# Editing a nanobody against an Arf-GAP domain-containing protein

The target was an Arf-GAP domain-containing protein from Mesangiospermae, possibly a single domain of it.

Target sequence: MKRKVEEDEKNEKIVRNLMKLPSNRRCINCNSQGPQYVCTNFSTFVCATCSGIHREFSHRVKSVSMATFTAEDVAALRECGNEVINHQLPNRQTQLIIF

Starting nanobody, numbered sequentially along the chain: EVQLVESGGGLVQPGGSLRLSCAASGFTFSSYNMGWFRQAPGQEREFVAAVAPNGGIGDYSDSAEGRFTISRDNAKNTVYLQMNSLKPEDTGVYFCARKPLGGYARAYDVWGQGTQVTVSS

Folding the sequences together gives this model.
Amino acid sequence: MKRKVEEDEKNEKIVRNLMKLPSNRRCINCNSQGPQYVCTNFSTFVCATCSGIHREFSHRVKSVSMATFTAEDVAALRECGNEVINHQLPNRQTQLIIF
Amino acid sequence: EVQLVESGGGLVQPGGSLRLSCAASGFTFSSYNMGWFRQAPGQEREFVAAVAPNGGIGDYSDSAEGRFTISRDNAKNTVYLQMNSLKPEDTGVYFCARKPLGGYARAYDVWGQGTQVTVSS
């Protein structure tokens, strides 16, 4: 439907803007620069390598450049993202816990 | 001329498997994202899977996750869809499509004519 396409394009722009936030510019799992994937289970930004590991754990991962995002995905990314996940576990390495 | 030609469709029983192929010609295959879509009668064409130039998985639809595997062979200019655990609701025409790098995620610019997949007992 034409309305669904417009919604998908809007949501993609929001996700790309969220990628610009400092905490989202590094993979939550391995800290590598410029993650291009989202793990929707945790609403985190992850690199290609860590996205593959998430998939082995049956987590849902989406490439920002090739996937569409629902309103629910966007809402969760706005509320969470890598900064919130890091803050929830201040005395632990998040890399070891969020798989 | 830029062309995508799908093959490998057919009739299969529920629980069965099929491997679709898409032969690409007329462009630099290794410079494009590739995807599979499907369309059941009376339904809109829906996304199934996408793969990046380097073979990295771009996305799977909810219905494909866990059952279908997209892959590509850049030496053969071919993209594949391995479909396992097929269900009657997977019935439809499957289309291969090409997407330029960049732009909107569903902005596919070249489509094949499709191959029929029918899952029934």

All structures and outcomes described here were predicted by computation, and none was measured.

## Leucine in place of Gly58

Gly58, in the nanobody's CDR2 loop, formed a backbone-to-backbone hydrogen bond with the target's Ser63. With leucine there, the mutant was expected to be a weaker binder than the starting design, which remained the reference, meaning the best design so far.

The mutant could not be placed reliably on the target. Glycine takes little room and allows unusual backbone angles, and the close approach to Ser63 may have needed either property.

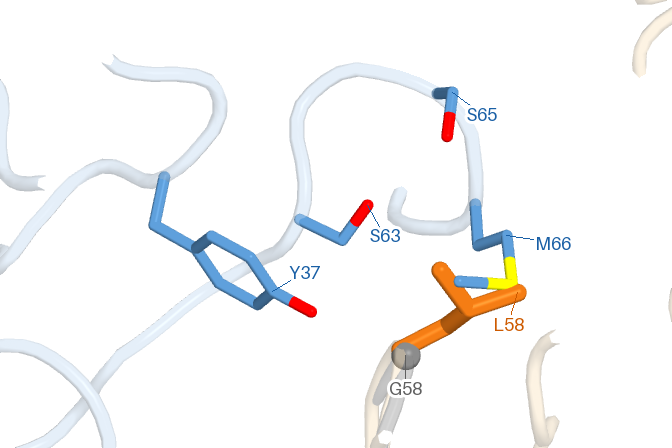
Leucine (orange) in place of Gly58 (gray), overlaid on the reference pose near target Tyr37, Ser63, Ser65 and Met66 (blue). In every panel, a dashed line is a polar contact in that particular model; the text counts only contacts that most of the models share.

## Tryptophan in place of Asp59

Asp59, also in CDR2, rested against the target's Ala67. Tryptophan was expected to make a weaker binder and was not kept.

No dependable binding geometry emerged. The large indole ring may have been hard to accommodate, or the lost negative charge may have mattered.

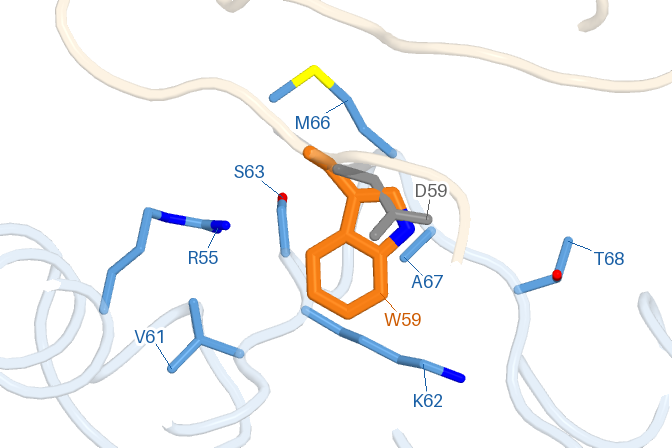
Tryptophan in place of Asp59, overlaid on the reference pose near target Arg55, Lys62, Ser63 and Ala67.

## Serine in place of Asp59

Serine offered a small, neutral alternative to the aspartate beside target Ala67. This mutant was also expected to be a weaker binder, so Asp59 stayed.

Its position on the target was uncertain. Since a smaller and a larger residue both fared worse, loss of the carboxylate seemed a likelier cause than crowding alone.

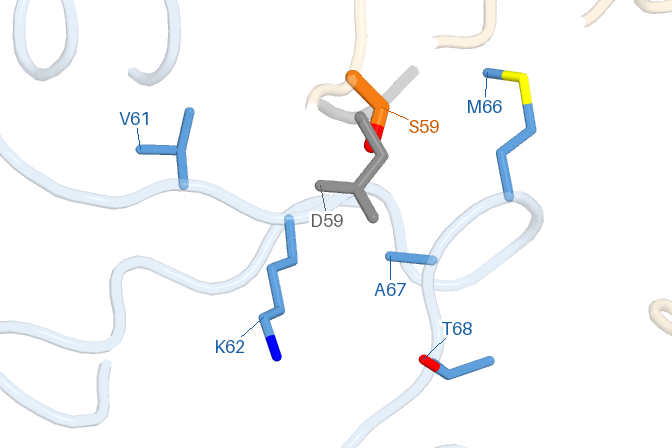
Serine in place of Asp59, overlaid on the reference pose near target Lys62, Met66 and Ala67.

## Histidine in place of Tyr104

In CDR3, Tyr104 lay against Glu9 and Glu12 on a target helix. A weaker binder was expected with histidine, and the reference stood.

The prediction gave no trustworthy contacts. Histidine's smaller, more polar ring might have covered the helix less well.

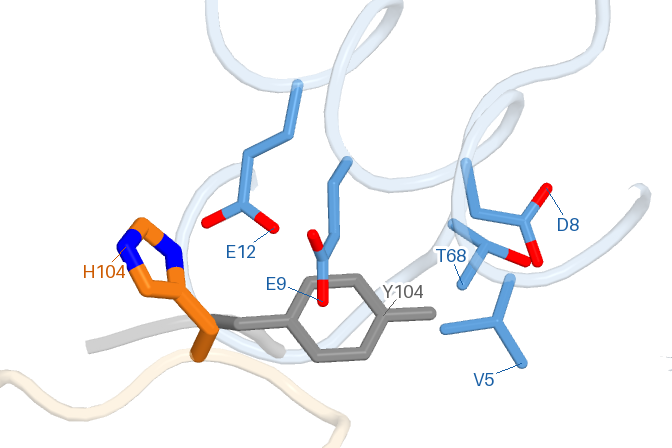
Histidine in place of Tyr104, overlaid on the reference pose near target Asp8, Glu9 and Glu12.

## Aspartate in place of Ala52

Ala52 in CDR2 only grazed Met66, a residue in a target loop. The aspartate mutant was expected to be a stronger binder and became the reference.

Asp52 made fuller contact with Met66. Its extra reach probably helped, and its charge may have suited a target surface rich in arginine and lysine, although it showed no salt bridge of its own.

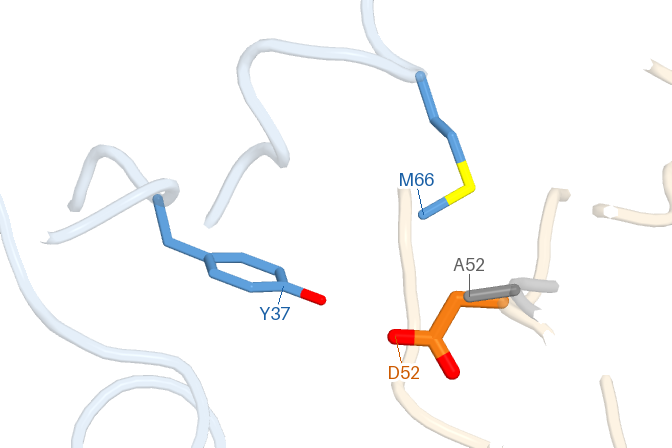
Aspartate in place of Ala52, with target Tyr37 and Met66.

## Isoleucine in place of Asp59

In the new reference, Asp59 formed a salt bridge with target Arg60 while still touching Ala67. With isoleucine, the nanobody was expected to be a far weaker binder, and the edit was dropped.

The modelled complex was unreliable. A hydrocarbon side chain cannot form a salt bridge, which again suggested that this position needed its charge.

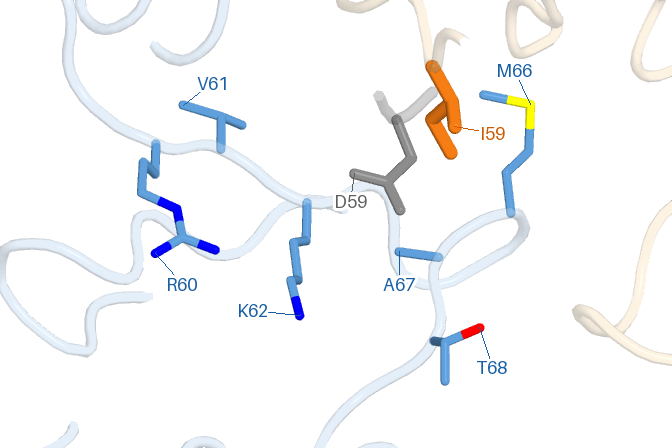
Isoleucine in place of Asp59, with target Arg60, Lys62 and Ala67.

## Tyrosine in place of Ala50

Ala50 in CDR2 sat against the target's Met66. Tyrosine was expected to yield a much weaker binder, leaving the reference unchanged.

No convincing placement was found. Where a methyl group already reached Met66, an aromatic ring probably had too little room.

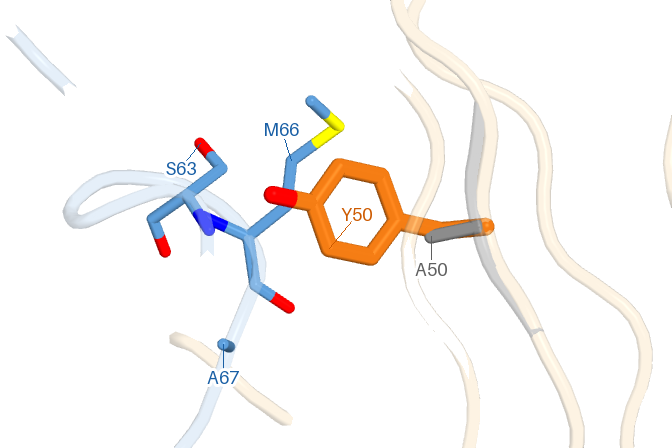
Tyrosine in place of Ala50, overlaid on the reference pose near target Ser63, Met66 and Ala67.

## Leucine in place of Asn33

Asn33 contacted target Met66 from CDR1. The leucine mutant was expected to be a weaker binder and was set aside.

Leu33 still met Met66, but the nanobody's Gly58 traded its backbone hydrogen bond with target Ser63 for one with Arg55. Leucine is ordinarily a good partner for methionine, yet here it may have nudged CDR2 out of position.

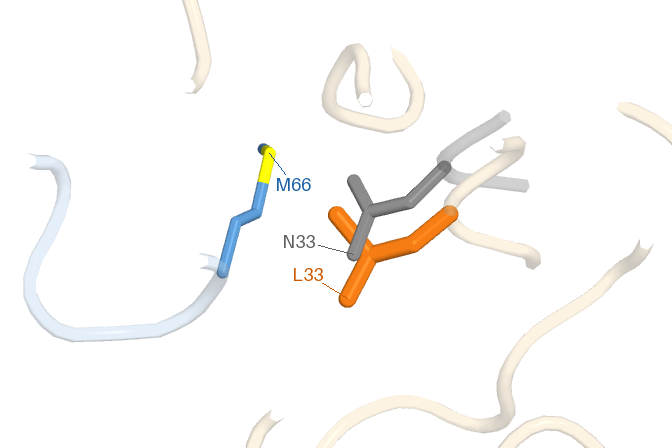
Leucine in place of Asn33, with target Met66.

## Aspartate in place of Asn33

Aspartate preserved the shape of Asn33, next to target Met66, while adding a negative charge. The result was expected to be a stronger binder, so the reference now carried Asp33 and Asp52.

Asp33 leaned on Met66 as asparagine had, so the contacts did not explain the gain. Longer-range attraction to the target's basic residues was one possibility.

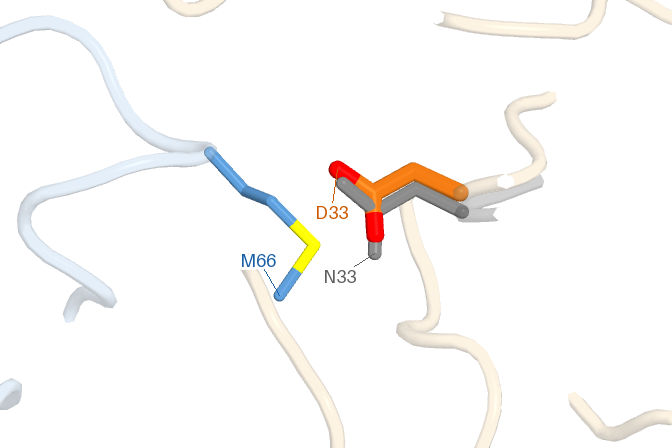
Aspartate in place of Asn33, with target Met66.

## Isoleucine in place of Asp52

This edit put a branched hydrophobic residue where Asp52 touched target Met66. A far weaker binder was expected, and Asp52 was retained.

The mutant had no well-defined binding mode. Lost charge or awkward branching could have been responsible, suggesting that aspartate's advantage over alanine went beyond size.

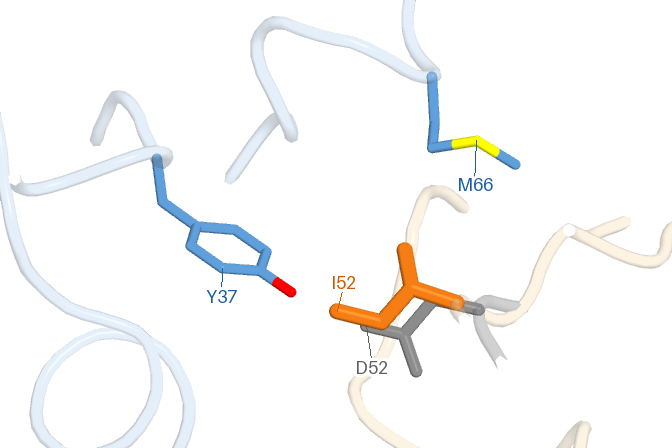
Isoleucine in place of Asp52, with target Tyr37 and Met66.

## Methionine in place of Ala50

Methionine brought a long, flexible chain to the spot where Ala50 met target Met66. This mutant was expected to be a much weaker binder and was discarded.

Its contacts could not be assigned with confidence. Flexibility apparently did not make up for the added bulk.

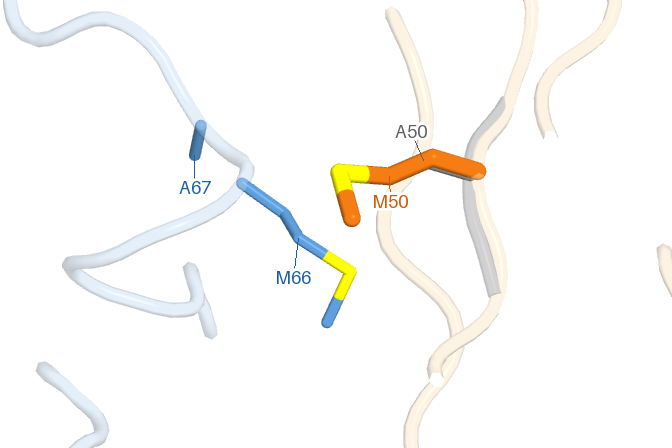
Methionine in place of Ala50, overlaid on the reference pose near target Met66 and Ala67.

## Arginine in place of Gly58

Gly58 still paired with the backbone of target Ser63 in the reference. Arginine was expected to make the nanobody a far weaker binder, so glycine stayed.

As with leucine here, the prediction did not settle on a reliable complex. A large side chain may have obstructed the backbone pairing, and a positive charge may also have been unwelcome near this basic surface.

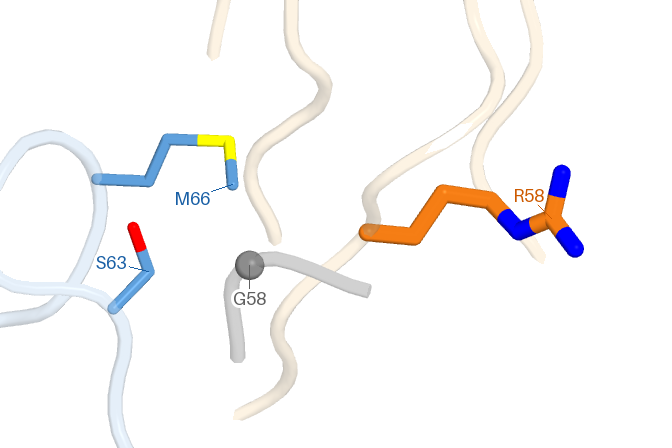
Arginine in place of Gly58, with target Ser63 and Met66.

## Leucine in place of Ala50

Leucine set a branched aliphatic side chain at Ala50's contact with target Met66. The expectation was a much weaker binder, and the reference held.

Again the binding geometry was unresolved. Three differently shaped, larger residues had now fared similarly, pointing to a tight space at position 50.

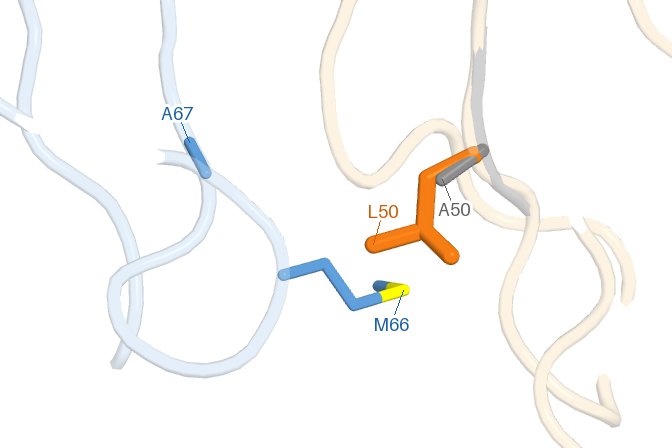
Leucine in place of Ala50, overlaid on the reference pose near target Met66 and Ala67.

## Asparagine in place of Gly56

Gly56 in CDR2 made only glancing contact with target Tyr37 and Met66. With asparagine, the mutant was expected to be a stronger binder, and Asn56 joined Asp33 and Asp52 in the reference.

Asn56 brushed the same residues and also the target's Ala48. Such light contacts did not clearly explain the gain, though a polar side chain may have suited the rim of the interface or steadied the loop.

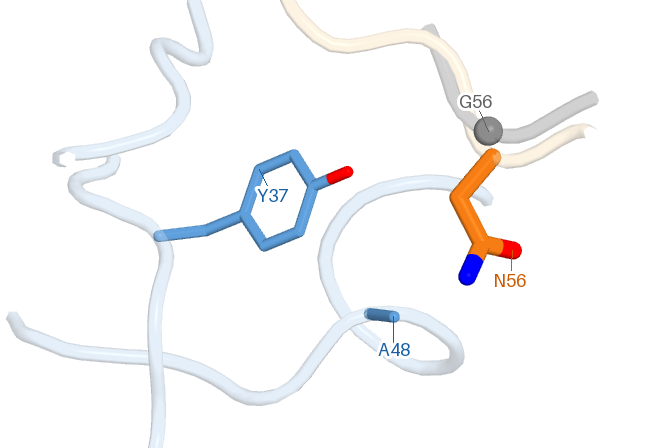
Asparagine in place of Gly56, with target Tyr37 and Ala48.

## Isoleucine in place of Asp52, with Asn56 present

Asp52 still lay against target Met66 when isoleucine was tried in the updated reference. Once more the mutant was expected to be a far weaker binder, and it was not carried forward.

This time Ile52 was modelled against Met66, and the nanobody's Lys99 gained contact with that residue too. Touching Met66 thus seemed insufficient without aspartate's charge or shape.

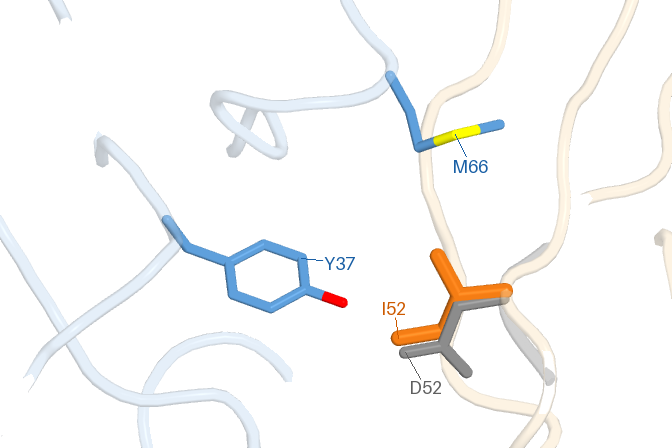
Isoleucine in place of Asp52, shown beside target Tyr37 and Met66.

## Tyrosine in place of Val51

Val51 in CDR2 scarcely reached target Met66. The tyrosine mutant was expected to be a much weaker binder, so valine remained.

Tyr51 also hardly touched Met66, but contacts shifted elsewhere. The nanobody's Gly58 hydrogen-bonded to target Arg55 instead of Ser63, and its Asp59 gained a salt bridge with Arg55 and contact with Ser63. Its Tyr60 left Arg55, and its Arg106 lost a hydrogen bond to the Met66 backbone. The ring probably displaced the loop, costing more than the new contacts returned.

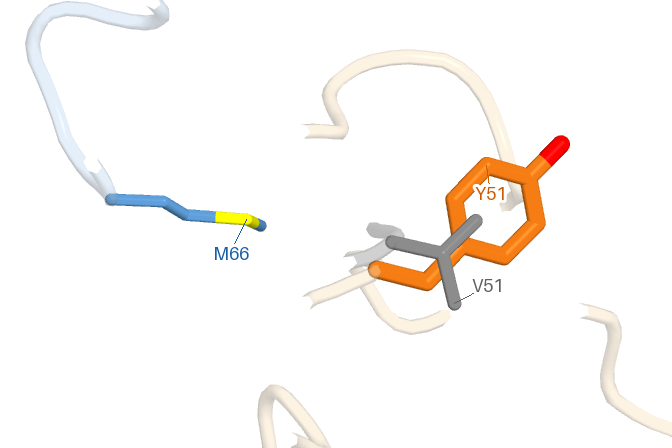
Tyrosine in place of Val51, with target Met66.

## The resulting design

The best design carried aspartate in place of Asn33, aspartate in place of Ala52 and asparagine in place of Gly56. It was expected to be a far stronger binder than the starting nanobody, and its interface was predicted with confidence.

Final sequence: EVQLVESGGGLVQPGGSLRLSCAASGFTFSSYDMGWFRQAPGQEREFVAAVDPNGNIGDYSDSAEGRFTISRDNAKNTVYLQMNSLKPEDTGVYFCARKPLGGYARAYDVWGQGTQVTVSS

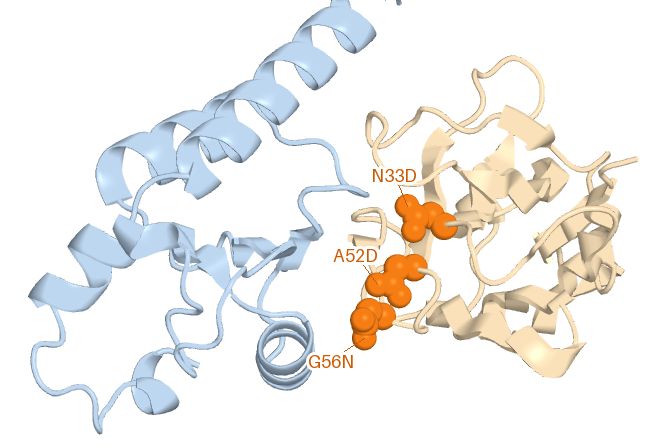
The whole final complex, with the target pale blue, the nanobody pale orange and the side chains of Asp33, Asp52 and Asn56 as orange spheres.

## What this target wanted from a binder

The predictions favored compact side chains around target Met66: aspartate at nanobody positions 33 and 52, and alanine at 50. Nearby, they preferred asparagine to glycine at 56.

They also favored glycine at 58, paired with the backbone of target Ser63, and aspartate at 59, bridging to target Arg60. The nanobody's Asp62 and Glu65 added salt bridges to Arg60 and Arg55 respectively, while its Ile57 and Tyr60 rested on Arg55, though these four were never varied.

In CDR3, tyrosine was preferred to histidine at 104, where it covered target Glu9, Glu12 and Lys13 and hydrogen-bonded to Lys13. The unedited Ala105 and Arg106 supplied hydrogen bonds to target Glu12 and the Met66 backbone respectively.

The predictions disfavored added bulk at nanobody positions 50, 51 and 58, larger hydrophobic residues at 33 and 52, and loss of the carboxylate at 59.